Engineer: The target is rotatin from Astrocoeniina, possibly a single domain of it: MDDGINANGKRGKILSPAANCSFAVQPFIKKLGHEVEEIRVRALKNILFKLDHKLVCAVDLVHEKQLLINLLKWFNFSNPPLKSEVLRLLQILSKVGSFI

The starting binder is a nanobody, numbered sequentially along its chain: QVQLVESGGGLVQAGGSLRLSCGASGTIFRFDIMGWYRQASGKQRELVASIDNDGDTNYADSVKGRFTISRDNAKNTVYLQMNSLKPEDTAVYYCKAIREYGDSYSLYWGQGTQVTVSS

Structure prediction before any mutation:
Amino acid sequence: MDDGINANGKRGKILSPAANCSFAVQPFIKKLGHEVEEIRVRALKNILFKLDHKLVCAVDLVHEKQLLINLLKWFNFSNPPLKSEVLRLLQILSKVGSFI
Amino acid sequence: QVQLVESGGGLVQAGGSLRLSCGASGTIFRFDIMGWYRQASGKQRELVASIDNDGDTNYADSVKGRFTISRDNAKNTVYLQMNSLKPEDTAVYYCKAIREYGDSYSLYWGQGTQVTVSS
Repeated sequence: MDDGINANGKRGKILSPAANCSFAVQPFIKKLGHEVEEIRVRALKNILFKLDHKLVCAVDLVHEKQLLINLLKWFNFSNPPLKSEVLRLLQILSKVGSFI
Repeated sequence: QVQLVESGGGLVQAGGSLRLSCGASGTIFRFDIMGWYRQASGKQRELVASIDNDGDTNYADSVKGRFTISRDNAKNTVYLQMNSLKPEDTAVYYCKAIREYGDSYSLYWGQGTQVTVSS
């Protein structure tokens, strides 16, 4: 088993000698709250892509309070798109110990 | 001044097809995102489809598999191929374009084109 990854994925950031989860998501987190729907959708897809390809780790994302705020606000928009994808991301974050 | 002009709307029988086009005039730049919205009578305007510079698309669930968005970046034109049309697709269809400037943006809307699908 790789030294950087354990069964729970909850060790510190020194679990892997290569910081595979080092890509920044802050600009996309900000844009998840954007007033323009297409910009929010693009931001969500970018975050999911980075998670799916292990460019960011869920344990690092759970500490981004603005991410959780913007994901919960997603359902306040009229007829929001990609609801299942938002729910999937919330589920991932909740398993890491988020207060969702 | 930037203007978006829709064309291709009209009356069509259920199961039929239409192709909407939206061209831009008065611009020297390419839009970052282009797309289509629709508004049925008495309802809120909803996103139908969008496409960005890289060709990444998004569709409303109600049109997936039936509608295809595409763009011609050289002409600053976006298209919506609408197949297997249903009476529920009846609406005014609006072209939308988005230009981004760093953290800022501009929105452009067309005047709309009516699509009516008869049963």

Where do they meet?

Analyst: Mainly along the target's loop from His34 to Val36 and the following helix, which carries Glu38, Val41, Arg42 and Lys45. The binder's three CDR loops and framework cover this stretch, and the framework also reaches the target's Ser78 and Asn79. Nothing here is measured: structures and outcomes alike come from a prediction model.

Engineer: The first trial pairs Asp103Asn with Tyr105Leu in CDR3. Asp103 grazes the target's Lys30, while Tyr105 lies against its His34, Glu35 and Val36, hydrogen-bonding to Glu35. Does binding rise?

Analyst: No, predicted binding falls sharply, with no reliable pose. Losing tyrosine's broad ring and hydrogen bond is a plausible cause, but neither substitution is tested alone.

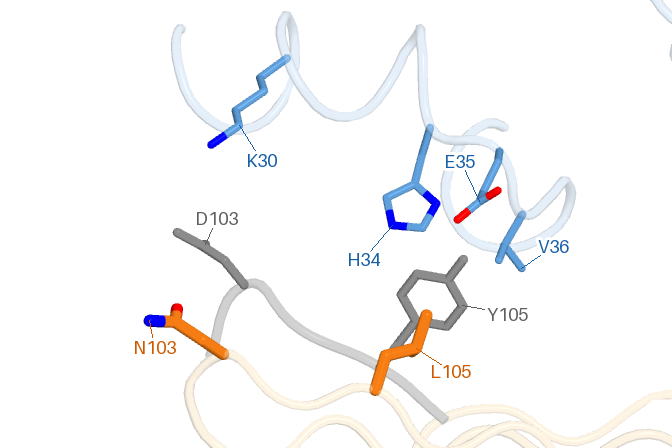
Tyr105Leu and Asp103Asn in the earlier pose near the target's Lys30, His34, Glu35 and Val36, with old side chains gray, new ones orange and target residues blue. These views use one predicted model apiece and draw its polar contacts as dashes; the description keeps to bonds found in a majority of the models.

Engineer: Ile33 in CDR1 and Ile98 in CDR3 both rest on the target's Glu38. What do Ile33Asn and Ile98Tyr together do to the interaction?

Analyst: They loosen it greatly in the prediction, leaving the binder's placement uncertain. Added polarity at one position or bulk at the other could spoil the fit around Glu38.

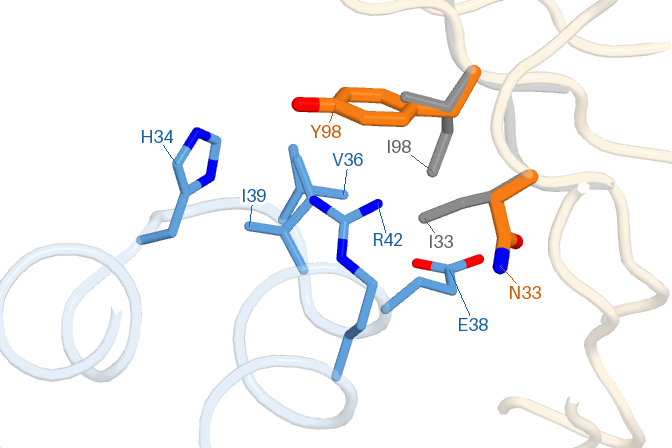
Ile33Asn and Ile98Tyr in the earlier pose, around the target's Val36, Glu38 and Arg42.

Engineer: What would you expect from Ile33Leu alone, at that same Glu38 contact?

Analyst: Expect much weaker binding, again without a dependable pose. Leucine is equally hydrophobic but branches differently, so this starting interface may be sensitive to shape.

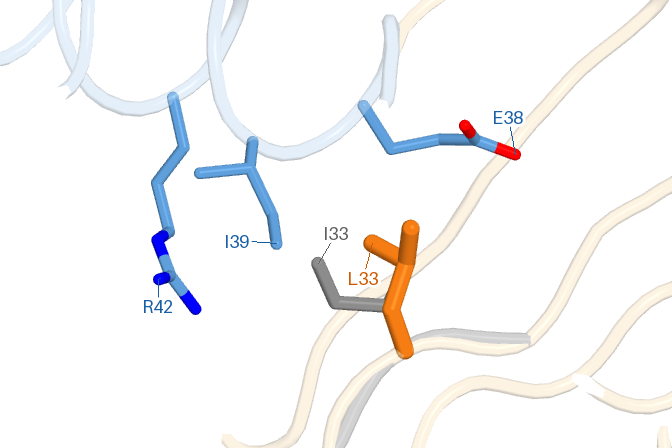
Ile33Leu in the earlier pose, beside the target's Glu38, Ile39 and Arg42.

Engineer: Glu100 in CDR3 forms salt bridges with the target's Lys31 and Arg42. Can the Glu100Asp variant out-bind the running best?

Analyst: No, it is predicted to tie, so it is set aside. The shorter acid keeps only Lys31. The pose shifts, and the binder's Asp52 and Asn53 engage Arg42, perhaps compensating.

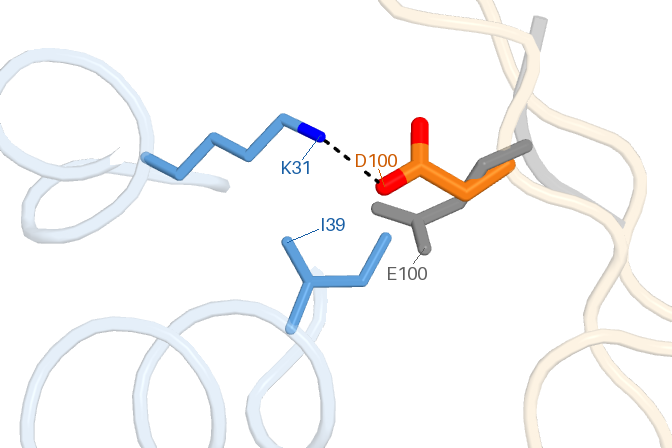
Glu100Asp near the target's Lys31 and Ile39, with the old binder overlaid on the new pose.

Engineer: Asp56 in CDR2 has a salt bridge to the target's Lys45. Should Asp56Trp bind worse than the running best?

Analyst: No, it should bind better, by the prediction, and it becomes the running best. Trp56 lies against the target's Phe49. Burying a large aromatic surface probably repays the loss of an exposed charge pair.

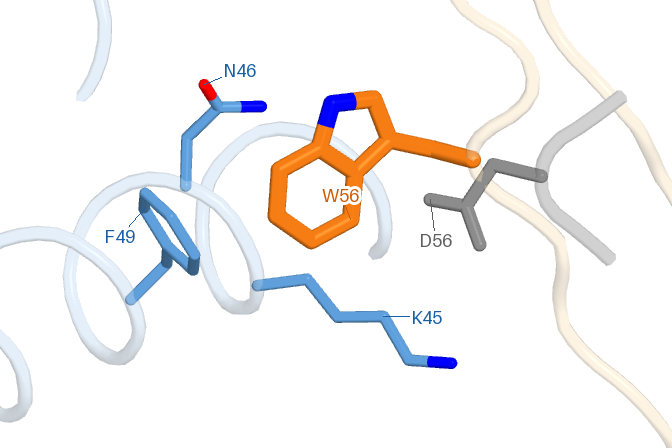
Asp56Trp beside the target's Lys45, Asn46 and Phe49.

Engineer: In this design Glu100 touches the target's Ile39 as well as pairing with Lys31 and Arg42. Does binding rise after Glu100Ala?

Analyst: No, computed binding drops steeply, and no convincing pose emerges. Alanine gives up charge, polarity and size at once, so any of them could matter.

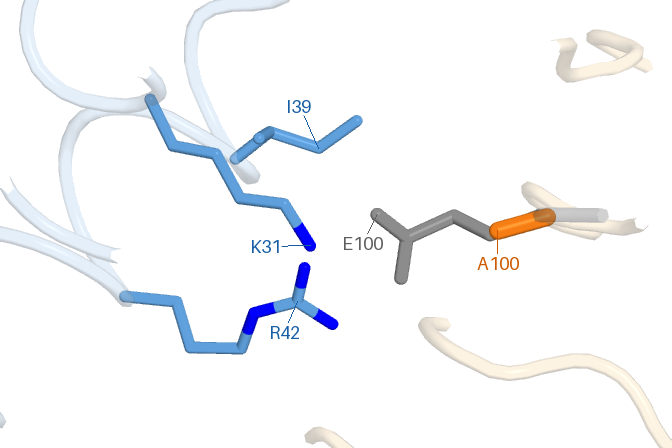
Glu100Ala in the earlier pose, with the target's Lys31, Ile39 and Arg42.

Engineer: Asn58 in CDR2 contacts the target's Val41 and Lys45, and Leu107 in CDR3 sits on its Val36. What does combining Asn58Tyr and Leu107Gln do?

Analyst: It tightens the modelled interaction, and both substitutions join the running best. Tyr58 spans the target's Val41, Pro81 and Leu82, while Gln107 only brushes Val36. A ring suits that hydrophobic patch, though the gain belongs to the pair.

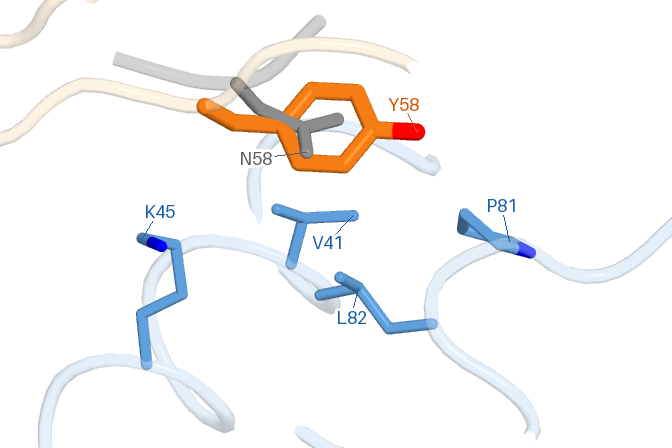
Asn58Tyr among the target's Val41, Lys45, Pro81 and Leu82.

Engineer: Ile33 now meets the target's Glu38, Ile39 and Arg42. What would you expect from Ile33Leu on this background?

Analyst: Expect roughly unchanged binding, so isoleucine stays. Leucine keeps all those contacts. The substitutions adopted since the start may steady the binder enough to tolerate a different shape.

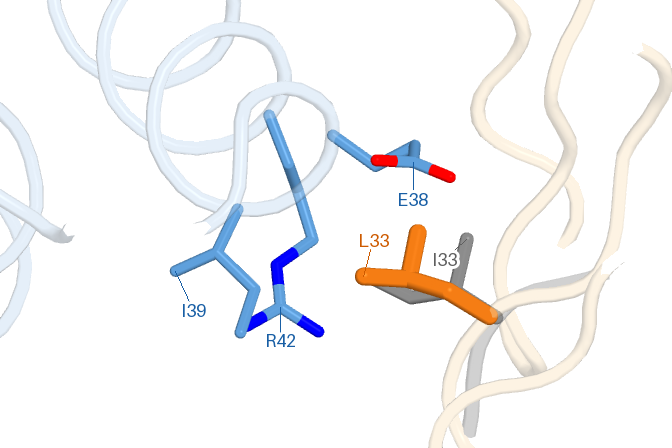
Ile33Leu against the target's Glu38, Ile39 and Arg42.

Engineer: Asp32 in CDR1 just skims the target's Arg42. Can Asp32Ser beat the running best?

Analyst: No, it falls far short in the prediction. Ser32 makes no lasting contact. So faint a touch hardly explains the drop, though attraction to Arg42 at a distance might.

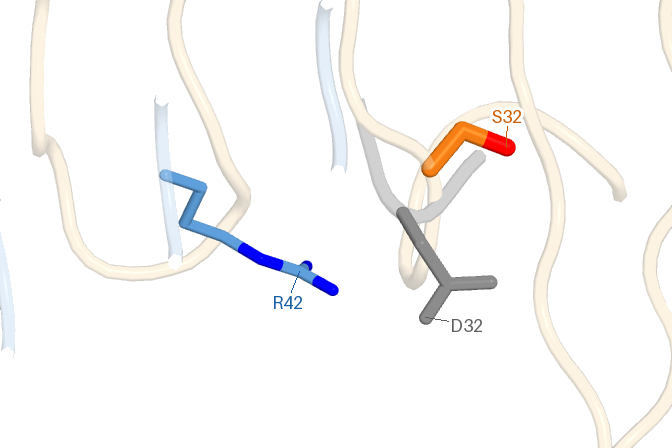
Asp32Ser near the target's Arg42.

Engineer: Should Asp32Glu, at the same marginal Arg42 contact, bind worse than the running best?

Analyst: No, predicted binding is about the same, and aspartate stays. Glu32 also skims Arg42. Set beside serine, this suggests that negative charge matters more than length here.

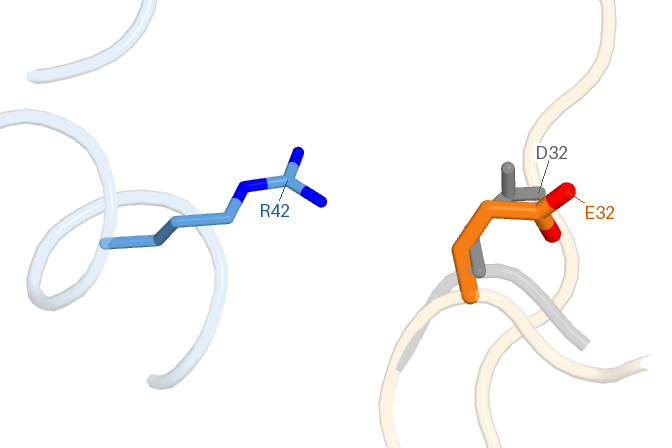
Asp32Glu near the target's Arg42.

Engineer: Tyr58 covers the target's Val41, Pro81 and Leu82. Does binding rise with Tyr58Arg?

Analyst: No, it is predicted to fall. Arg58 keeps Val41 and forms a salt bridge with the target's Glu37, but leaves Pro81 and Leu82. The binder's Leu47 also loses Glu37 and Glu38. Even with new CDR2 bonds to Arg42, charge pairing apparently cannot replace that packing.

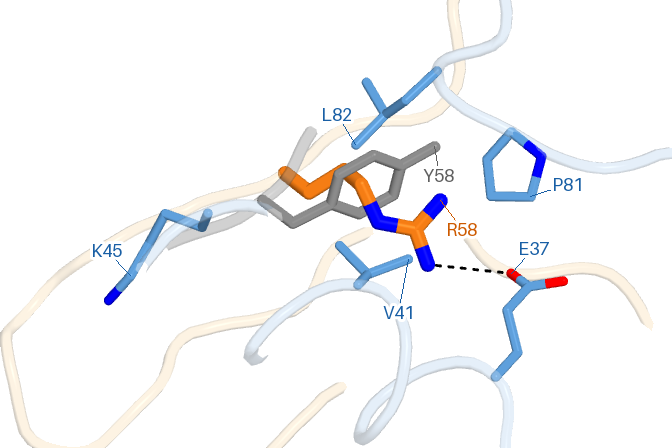
Tyr58Arg with the target's Glu37, Val41, Pro81 and Leu82.

Engineer: What does Glu100His do, given glutamate's contacts with the target's Lys31, Ile39 and Arg42?

Analyst: It tightens the predicted interaction and becomes the running best. His100 has no steady contact, but the binder's framework gains some: Tyr37 hydrogen-bonds to the target's Glu37, and Gln44 and Arg45 engage its Asn79. Meanwhile the binder's Ile33 leaves Ile39 and Arg42. The benefit seems indirect, and the acid is dispensable here. Contacts do not explain why alanine fared so differently in an earlier design.

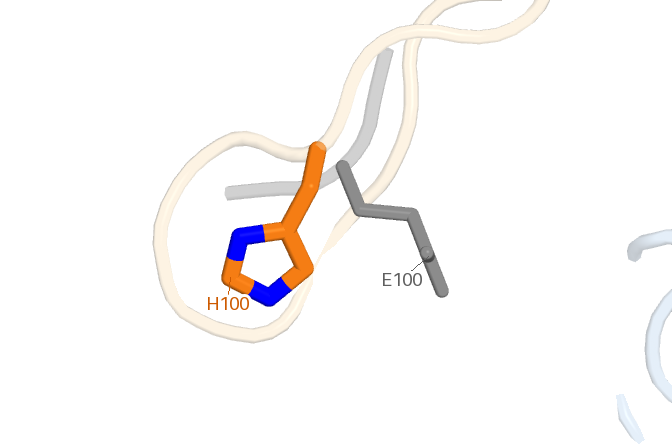
Glu100His, with the old binder overlaid on the new pose and no target residue close enough to draw.

Engineer: Asp52 in CDR2 now lies against the target's Arg42 and forms a salt bridge with it. What would you expect from Asp52Gln?

Analyst: Expect similar binding, so it is not adopted. Gln52 keeps the packing and hydrogen-bonds to Arg42. A neutral polar partner seems sufficient, perhaps because the binder's Asp54 still supplies charge.

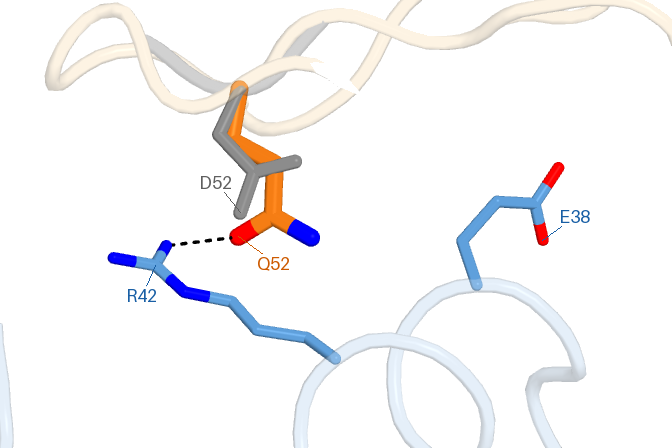
Asp52Gln beside the target's Glu38 and Arg42.

Engineer: Asp52 and Asp54 both pair with the target's Arg42. Can a variant with Asp52Leu and Asp54Gly out-bind the running best?

Analyst: No, it is predicted to fall far short, with no trustworthy pose. Neither replacement offers Arg42 a polar side chain, and glycine may also loosen CDR2. Their effects cannot be separated.

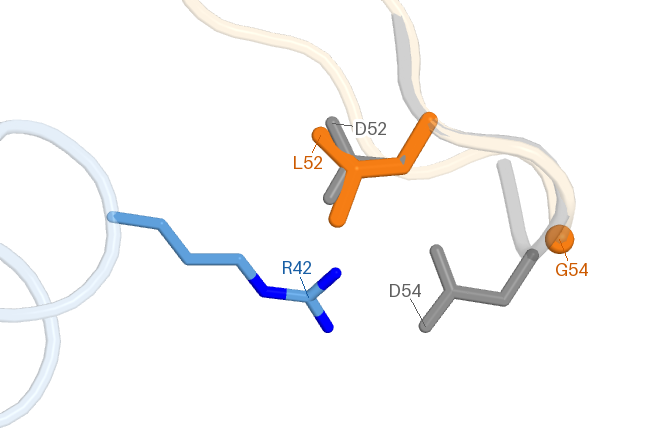
Asp52Leu and Asp54Gly in the earlier pose, by the target's Arg42.

Engineer: Ile33 rests on the target's Glu38, and Asp54 pairs with its Arg42. Should Ile33Leu with Asp54Thr bind worse than the running best?

Analyst: Yes, far worse in the prediction, and the pose is unresolved. Losing Asp54's charge is a reasonable suspect, but leucine's effect varies with background, so it could contribute too.

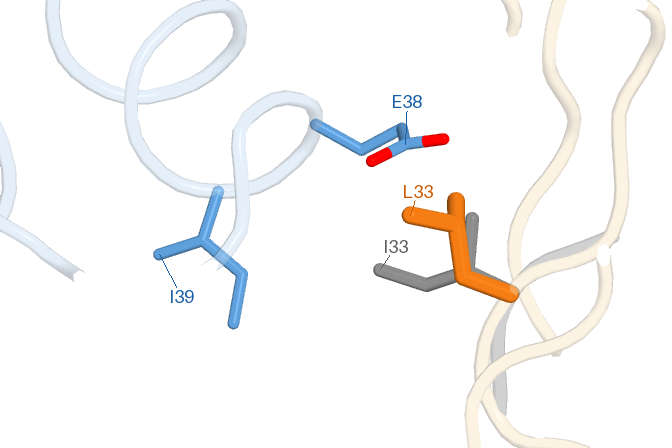
Ile33Leu in the earlier pose, next to the target's Glu38 and Ile39.

Engineer: Ile98 touches the target's Val36 and Glu38. Does binding rise after Ile98Val?

Analyst: No, computed binding stays flat, and isoleucine remains. Val98 keeps Val36 but loses Glu38, while the binder's Gln107 settles onto Val36, possibly offsetting the smaller side chain.

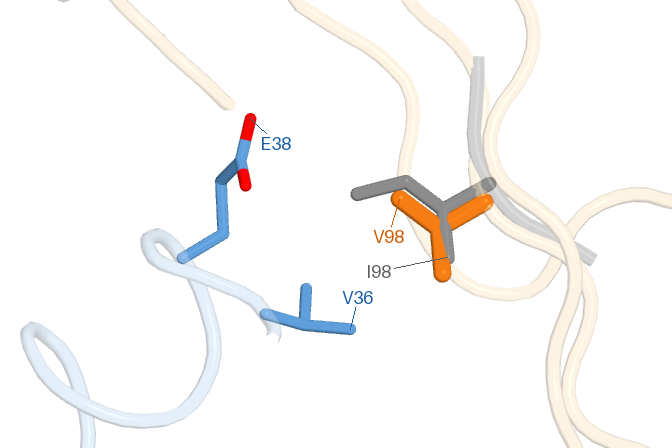
Ile98Val with the target's Val36 and Glu38.

Engineer: Asp52 pairs with the target's Arg42, whereas Thr57 in CDR2 has no stable contact. What do Asp52Gln and Thr57Ile do together?

Analyst: Nothing notable; the predicted interaction holds, and neither is kept. Gln52 again hydrogen-bonds to Arg42, and Ile57 stays clear of the target, which probably explains its tolerance.

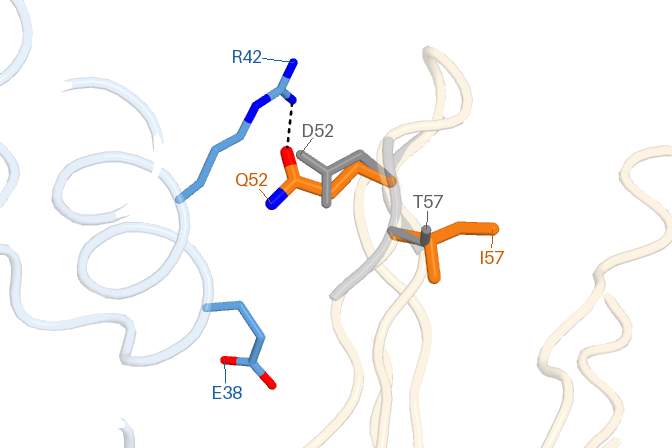
Asp52Gln and Thr57Ile, with the target's Glu38 and Arg42.

Engineer: Which design comes out best overall?

Analyst: The one carrying Asp56Trp, Asn58Tyr, Glu100His and Leu107Gln. It has a confidently modelled interface and is predicted to bind far better than the start: QVQLVESGGGLVQAGGSLRLSCGASGTIFRFDIMGWYRQASGKQRELVASIDNDGWTYYADSVKGRFTISRDNAKNTVYLQMNSLKPEDTAVYYCKAIRHYGDSYSQYWGQGTQVTVSS

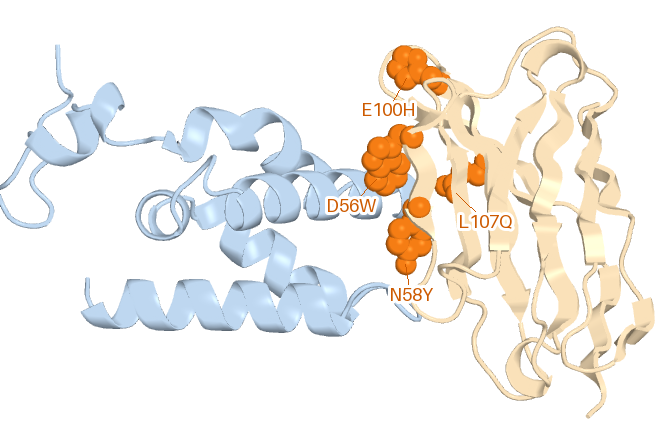
The final complex, target pale blue and binder pale orange, with side chains that differ from the start as orange spheres.

Engineer: What does this target want from a binder?

Analyst: The predictions favor aromatic side chains at binder positions 56 and 58. In the final pose, Trp56 lies on the target's Arg42 and Lys45, and Tyr58 on its Val41, Lys45 and Leu82. They also favor acids near Arg42: aspartate or glutamate at 32, probably aspartate at 54, and aspartate or neutral glutamine at 52.

The target's Glu38 is enclosed by the binder's Ile33, Tyr37, Leu47, Ile98 and Lys96, which supplies a salt bridge. Isoleucine is the safer choice at 33, while 98 also accepts valine. The binder's Tyr105 covers the target's His34 and Val36, and its framework holds Asn79. Histidine is favored at 100, apparently indirectly.

The predictions argue against serine at 32, arginine at 58 and alanine at 100, and against stripping both acids from 52 and 54. Leucine at 105, asparagine at 33 and tyrosine at 98 also warrant caution, though each appears only alongside another substitution.